The target is protein ImpC from Enterobacterales, possibly a single domain: MLRINVCFDASKKVPAKIQQALRAEIEKEILSNYERGVVSVGKGSSAEVSISGVDDDEKKVIMQKLEDIWQSDSWLP

The starting binder is an antibody Fv: VH: QVQLQESGPGLVKPSQTLSLTCSFSGFSLSTPGTTLGWIRQPSGKGLEWLAHITSLDRENYNPSLKSRLTISKDTSKNQVSLKITSVTAADTAVYFCAHWYILDIGTVYWGQGTLVTVSS VL: DIQMTQSTSSLSASVGDRVTITCRASQSNPYKFNWYQQKPGKAVKLLIYYANNLASGVPSRFSGSGSGTDYTLTISSLQQEDFATYFCQQEGGYPYTFGQGTKLEIK

A model of the two together, with the target as the first chain:
């Protein structure tokens, strides 16, 4: 089962609306290709992304798609 | 604490290759979502984005300069380099490196800049 | 390429003034529209991201507005430390592009 966790630094002011929009875009563009997967987008002690439940080659593919989403402005509210 | 420091040759002759290095600390260019880029500013002029490289080795170049630019990274040395071939007087500028992390929205770190003069 | 035009290259103002700096994009919808401050001898500083969001550590007297092609940076009450050059920037499409800058000078 694919798991994508995206964590913004809690010390930064990241509007909840941006977090919700990013989660929705990841669901639409990435999770839609998997029978089972979860994504969480939130805040934590440090900014990080983690991908689990797939092999290293698939992690690289997913991370490239995440970078594509971040470089796009189509998902921003 | 994030720090960025540009280094370059100071003076380069026309037609030669300009080589620049950004040495950094306080982050790793192996961390997914991490980017380092180069921006230049000719004297009395605006800023021009040149290129950036990501933790996954994705390279993006300013199309107007792409044929002359090469960006590369050395993660073991915490360095990113930029080469500009066939320089002319138009390449005289202050060169900045900058770092951003996609999850740290609203924060971009810049180096102090290094002046490169192209002159005979 | 999306061209960013700051029609005013320099602007004179006094401490306490309300100052507005404008920027026009050649194409609409650059969501990733930012404002930067540049002072001699200091690192370039991000002020405003995504048109109207205040960056961390930036005083509340700074604000951004606009959409489509027309954007403004406003300083509600100019302070001595605000003398600088201000650049708009878009990163909604490659190449990322900057305005020519507006130098803010003391009267």
């Amino acid at each position: 089962m694919l798991r994508i966790n995206v964590c913004f630094d809690a010390s930064k002011k990241v509007p909840a609306k941006i977090q919700q929009a990013l989660r929705a875009e990841i669901e639409k563009e990435i999770l839609s290709n998997y029978e089972r997967g979860v994504v969480s987008v939130g805040k934590g002690s440090s900014a990080e992304v983690s991908i689990s439940g797939v092999d290293d080659d698939e992690k690289k593919v997913i991370m490239q798609k995440l970078e594509d989403i971040w470089q796009s402005d189509s998902w921003l509210p | 604490q994030v720090q960025l420091q540009e280094s370059g040759p100071g003076l380069v002759k026309p037609s030669q290759t300009l080589s620049l290095t950004c040495s950094f600390s306080g982050f790793s260019l192996s961390t997914p979502g991490t980017t380092l880029g180069w921006i230049r500013q000719p004297s009395g002029k605006g800023l021009e984005w040149l290129a950036h490289i990501t933790s996954l080795d994705r390279e993006n170049y300013n199309p107007s300069l792409k044929s002359r630019l090469t960006i590369s990274k050395d993660t073991s040395k915490n360095q990113v380099s930029l080469k500009i071939t066939s320089v002319t007087a138009a390449d005289t500028a202050v060169y900045f490196c900058a770092h951003w992390y996609i999850l740290d929205i609203g924060t971009v770190y810049w180096g102090q800049g290094t002046l490169v003069t192209v002159s005979s | 390429d999306i061209q960013m035009t700051q029609s005013t290259s320099s602007l004179s103002a006094s401490v306490g003034d309300r100052v507005t700096i404008t920027c026009r994009a050649s194409q609409s919808n650059p969501y990733k529209f930012n404002w930067y401050q540049q002072k001699p001898g200091k690192a370039v500083k991000l002020l405003i991201y995504y048109a109207n969001n205040l960056a961390s550590g930036v005083p509340s007297r700074f604000s951004g507005s606009g959409s489509g092609t027309d954007y403004t940076l406003t300083i509600s009450s100019l302070q001595q430390e605000d003398f600088a050059t201000y650049f708009c920037q878009q990163e909604g499409g490659y190449p990322y592009t900057f305005g020519q800058g507006t130098k803010l000078e003391i009267k």

The site combines a helical face (target M63, Q64, E67, W70, Q71), hydrophobic strand residues (target V6, F8) and charged loop residues (target K12, K13, D73). Numbering is sequential along each chain, not by an antibody scheme. None of these binders has been made or tested; structures and outcomes alike are predictions. Each mutant builds on the running best, initially the starting binder.

## Mutant 1

Could light-chain N29T/Y49F weaken the interaction? Unlikely; it is predicted to stay similar. Light-chain N29 only grazes target D73, while light-chain Y49 hydrogen-bonds to the backbone of target K13. Neither replacement holds a steady contact, so that bond seems dispensable here. The running best stands.

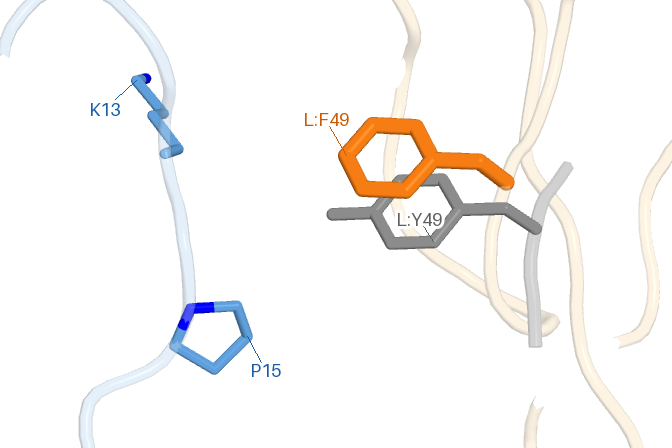
Light-chain Y49F near target K13 and P15, with the old side chain gray, the new orange and the target blue. Each close-up shows one of several predicted models, with close polar atoms joined by dashes; the text goes by what most predictions agree on, which may be fewer bonds.

## Mutant 2

Is binding lost with heavy-chain T54K/I105K? Yes, predicted binding declines sharply. The original threonine rests against target E67, and the isoleucine against target F8. The mutant cannot be placed reliably, so its contacts are unknown, though a charge beside that hydrophobic ring is plausibly costly.

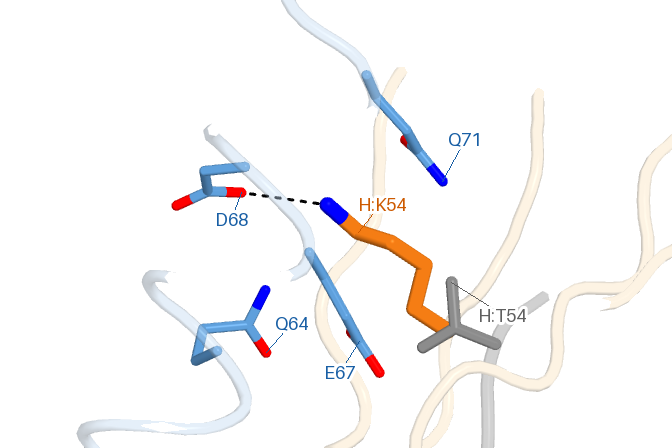
Heavy-chain T54K near target Q64, E67, D68 and Q71.

## Mutant 3

Is heavy-chain G33D/I105M an upgrade or a downgrade? A predicted downgrade. Heavy-chain G33 skims target M63 and E67, so aspartate might meet repulsion, while methionine may fit target F8 less well than isoleucine. Without a dependable pose, both ideas remain guesses.

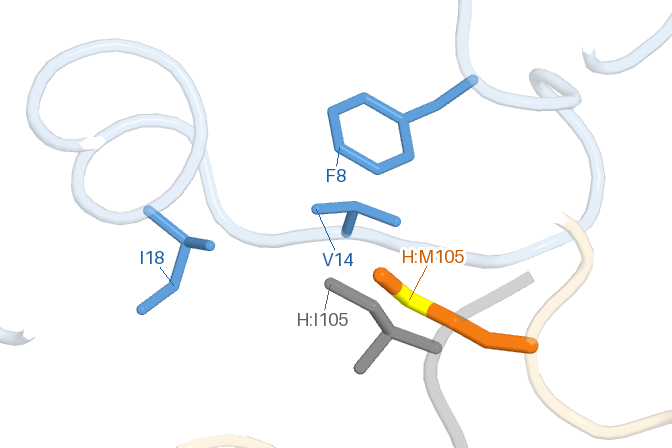
Heavy-chain I105M near target F8, V14 and I18.

## Mutant 4

Could heavy-chain D104K with light-chain N53D weaken the interaction? Yes, it is expected to weaken greatly. Heavy-chain D104 forms a salt bridge with target K12, whereas light-chain N53 hardly reaches target P15. The new pose is uncertain, but facing lysine with lysine probably turns attraction into repulsion.

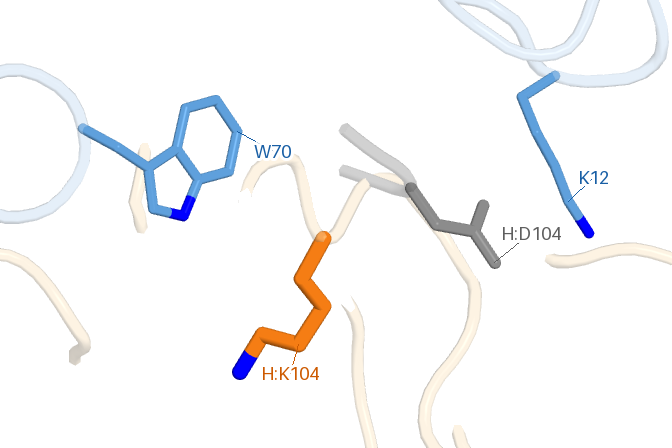
Heavy-chain D104K near target K12 and W70.

## Mutant 5

Is binding lost with heavy-chain T107D and light-chain K32I? Yes, computed binding falls steeply. Heavy-chain T107 hydrogen-bonds to target K12. Light-chain K32 bonds to the backbone of target W70 and S72, which an isoleucine side chain cannot do. No trustworthy pose emerges, and either mutation could be responsible.

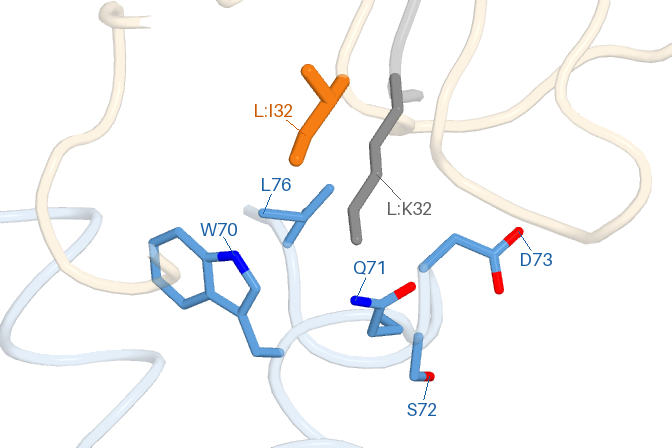
Light-chain K32I near target W70, S72, D73 and L76.

## Mutant 6

Is heavy-chain P32F/N60Y an upgrade or a downgrade? A predicted upgrade. Proline contacts only target M63; phenylalanine also reaches target V49, covering more hydrophobic surface. Asparagine merely brushes target Q71; tyrosine lies against it and hydrogen-bonds to target E67. Heavy-chain H52 also gains a bond to target Q71. Either ring may help, and both enter the running best.

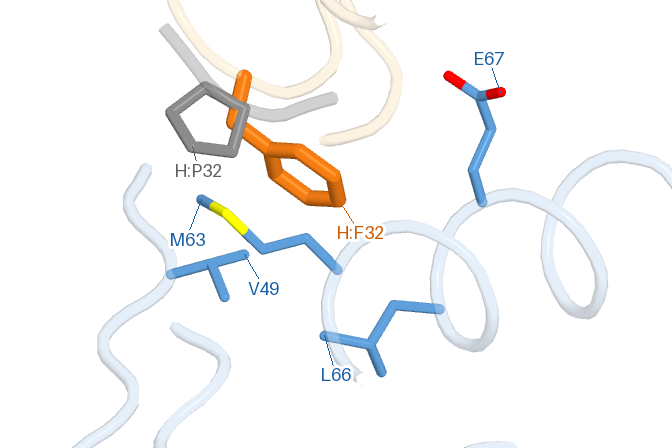
Heavy-chain P32F near target V49, M63, L66 and E67.

## Mutant 7

Could heavy-chain F32I/R58D weaken the interaction? Yes, weakening is predicted. Isoleucine keeps target M63 but trades target V49 for L66. Aspartate hydrogen-bonds to target Q64, yet gives up arginine's salt bridges to target E67 and D68 and sits near the latter's negative charge. That repulsion may outweigh new hydrogen bonds elsewhere.

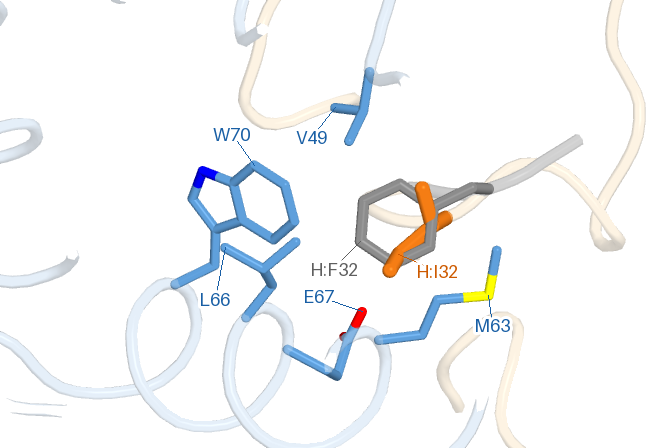
Heavy-chain F32I near target V49, M63 and L66.

## Mutant 8

Is binding lost with heavy-chain R58N and light-chain G92V? No, a large gain is predicted. Asparagine replaces the salt bridges with hydrogen bonds to target Q64 and E67, suggesting that this acidic patch needs no positive partner. Valine presses on target D73, which glycine scarcely meets. Heavy-chain F32 also reaches target L66, and the heavy-chain I105 backbone bonds to target K12. Credit cannot be divided, and both mutations carry forward.

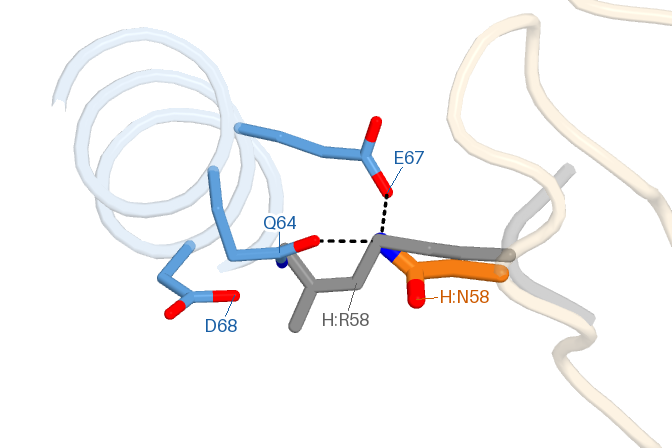
Heavy-chain R58N near target Q64, E67 and D68.

## Mutant 9

Is heavy-chain Y60N with light-chain N29F an upgrade or a downgrade? A large predicted downgrade. Returning to asparagine removes the bond to target E67 and most contact with target Q71. Light-chain F29 finds no steady partner, and light-chain Y31 loses target K17. Heavy-chain Y60 looks valuable, though its effect is not isolated.

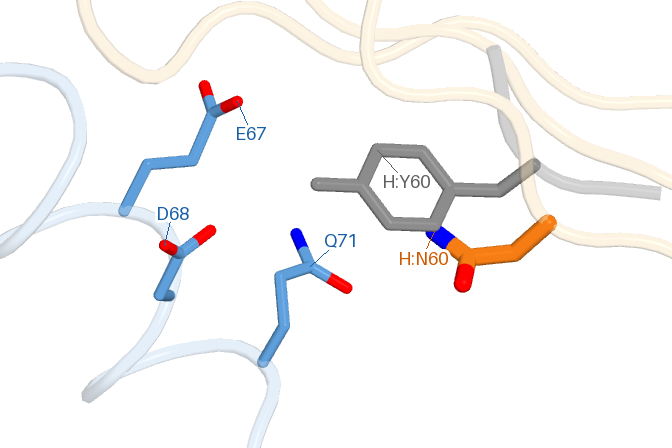
Heavy-chain Y60N near target E67, D68 and Q71.

## Mutant 10

Could heavy-chain D104S with light-chain V92H weaken the interaction? Yes, the modelled interaction weakens. Serine removes a like charge near target D9 but sacrifices the salt bridge to target K12. Histidine keeps valine's contact with target D73 and adds a hydrogen bond, making the lost bridge the likelier cause.

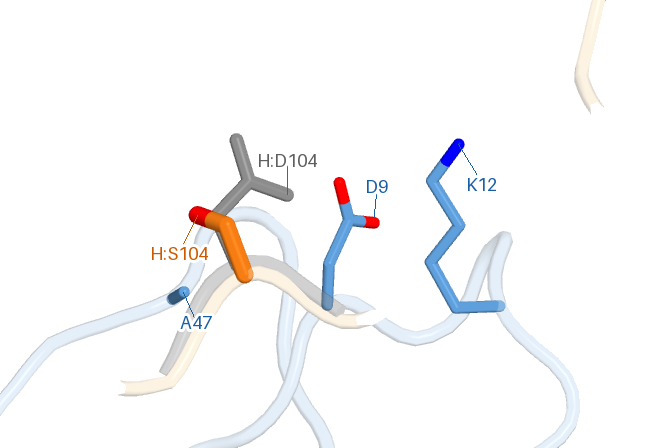
Heavy-chain D104S near target D9, K12 and A47.

## Mutant 11

Is binding lost with heavy-chain T107D and light-chain N29Y? Yes, predicted binding declines. Aspartate turns a hydrogen bond to target K12 into a salt bridge, while tyrosine stays peripheral. However, heavy-chain I105 loses its backbone bond to that lysine, and packing on target L66 and E48 is reduced. The added bridge apparently cannot compensate.

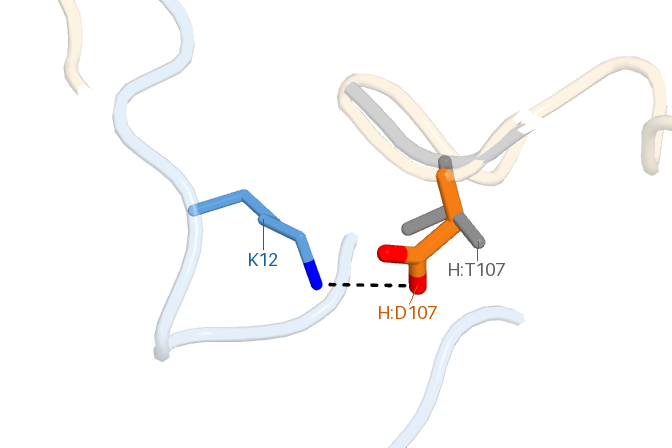
Heavy-chain T107D near target K12.

## Mutant 12

Is heavy-chain I105V with light-chain G93N an upgrade or a downgrade? Neither; the prediction is a sideways move. Valine loses target W70 but retains target F8, V14 and the backbone bond to K12. Asparagine gives up glycine's backbone bond to target D73. Both losses seem tolerable, and the running best stays.

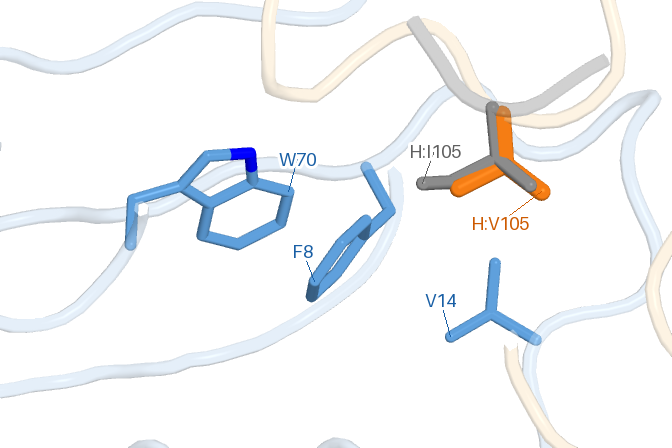
Heavy-chain I105V near target F8, V14 and W70.

## Mutant 13

Could heavy-chain N58Y with light-chain Y50E weaken the interaction? Yes, severe weakening is expected. The new tyrosine touches target Q64 and E67 without asparagine's hydrogen bonds, and heavy-chain Y60 loses its bond to target E67. Glutamate gives up a ring's packing on target P15. Either change may contribute.

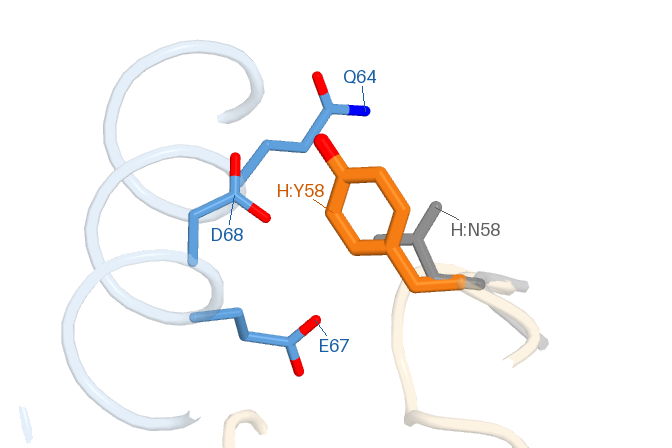
Heavy-chain N58Y near target Q64, E67 and D68.

## Mutant 14

Is binding lost with heavy-chain N58Y/I102L? Yes, computed binding drops sharply. Leucine preserves isoleucine's contacts with target W70, but tyrosine again forfeits the bonds to target Q64 and E67. Light-chain Y31 also loses target K17. Two steep declines sharing heavy-chain N58Y point toward that mutation without proving it responsible.

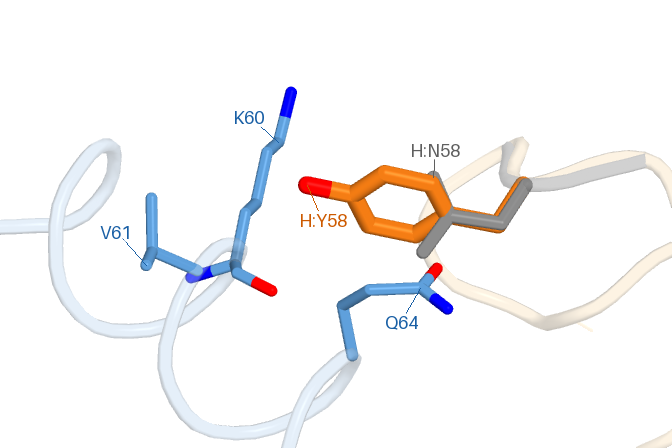
Heavy-chain N58Y near target K60, V61 and Q64, with the old binder overlaid on the new pose.

## Mutant 15

Is heavy-chain Y101H/I102D an upgrade or a downgrade? A predicted upgrade. Histidine keeps target A47 while releasing target E48. Aspartate, like isoleucine, packs and hydrogen-bonds at target W70, and it adds a bond to target Q71, suggesting that this spot suits a polar group. Heavy-chain F32 also gains target W70. Both mutations join the running best, their contributions unresolved.

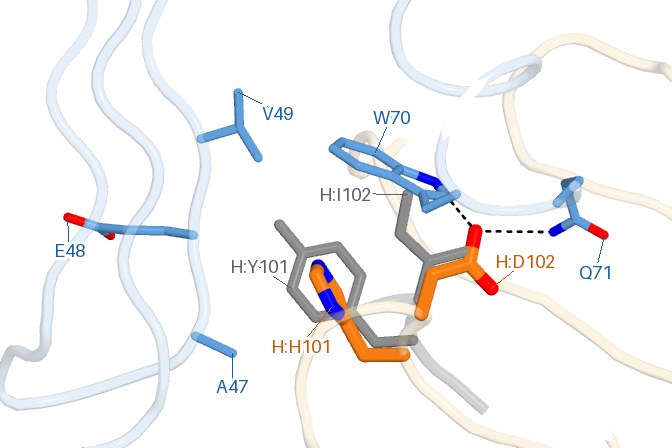
Heavy-chain Y101H/I102D near target A47, E48, W70 and Q71.

## Mutant 16

Could heavy-chain T107S with light-chain N53D weaken the interaction? Unlikely; it is expected to stay similar. Serine preserves threonine's bond to target K12, and aspartate rests on target K13 as asparagine does. Neither is kept, but this tolerance suggests that heavy-chain D104K drives the decline in mutant 4.

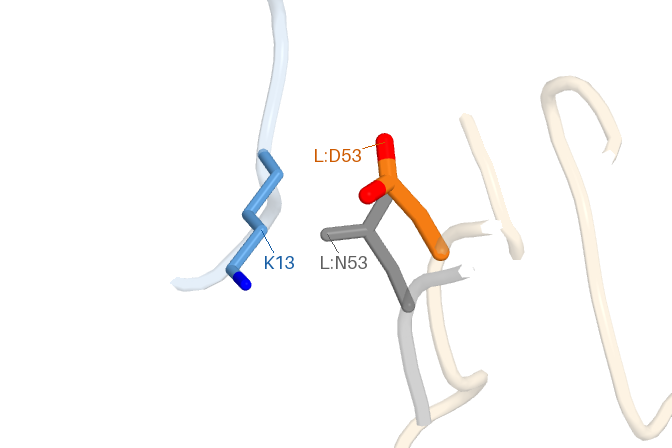
Light-chain N53D near target K13.

## Mutant 17

Is binding lost with heavy-chain L36V/I105P? No, predicted binding is preserved. Heavy-chain position 36 has no steady target contact either way. Proline keeps target V14 but loses target F8 and, lacking a backbone NH, the bond to target K12. New light-chain contacts with target V14 and P15 may compensate. The running best is unchanged.

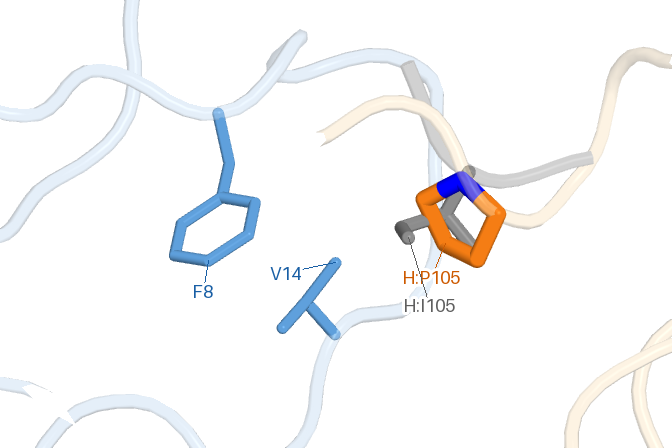
Heavy-chain I105P near target F8 and V14.

## Mutant 18

Is light-chain Y49W/Y94F an upgrade or a downgrade? A predicted downgrade. Tryptophan loses the packing on target K12 and the bond to target K13's backbone, while phenylalanine lacks the hydroxyl that bonds to target Q71. Since mutant 1 tolerates losing the first bond, tryptophan's bulk or loss of the second is the likelier cause.

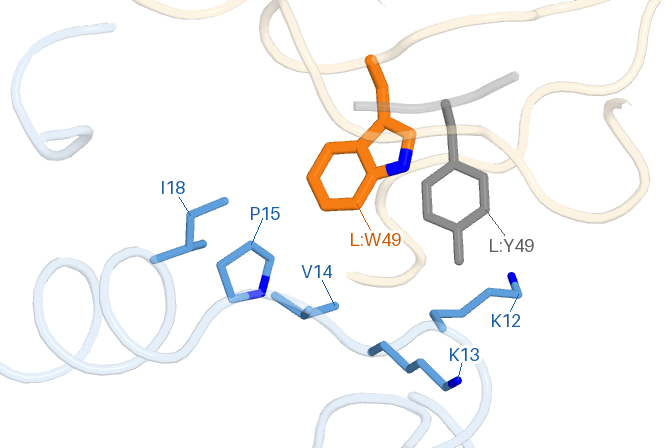
Light-chain Y49W near target K12, K13, V14 and P15.

## What the target wants

The overall best carries heavy-chain P32F/R58N/N60Y/Y101H/I102D and light-chain G92V, and is predicted to bind far better than the start: VH: QVQLQESGPGLVKPSQTLSLTCSFSGFSLSTFGTTLGWIRQPSGKGLEWLAHITSLDNEYYNPSLKSRLTISKDTSKNQVSLKITSVTAADTAVYFCAHWHDLDIGTVYWGQGTLVTVSS VL: DIQMTQSTSSLSASVGDRVTITCRASQSNPYKFNWYQQKPGKAVKLLIYYANNLASGVPSRFSGSGSGTDYTLTISSLQQEDFATYFCQQEVGYPYTFGQGTKLEIK

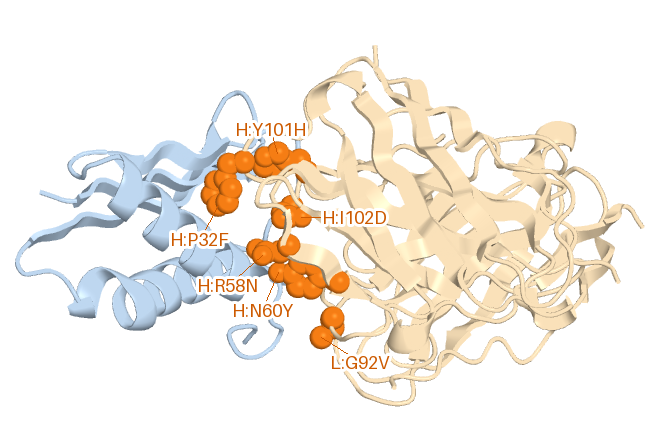
The final complex, with the target pale blue, the binder pale orange and the mutated side chains as orange spheres.

Along the helix, the predictions favor an aromatic ring at heavy-chain 32, covering target V49, M63, L66 and W70. They also favor hydrogen-bonding partners for target Q64, E67 and Q71, supplied by heavy-chain N58, Y60 and D102 and light-chain Y94. Nearby, light-chain V92 adds compact packing on target D73 and L76.

Around target K12, they favor an acid at heavy-chain 104 and a small hydroxyl side chain at heavy-chain 107. Heavy-chain L103, never varied, covers target V6, F8 and W70, while heavy-chain 105 accepts compact nonpolar residues.

Because mutations come in pairs, the cautions are inferences: avoid aspartate or tyrosine at heavy-chain 58, losing the acid at heavy-chain 104, lysine or methionine at heavy-chain 105, and aspartate at heavy-chain 107. Overall, the predictions favor close packing and well-placed hydrogen bonds over simply adding opposite charges.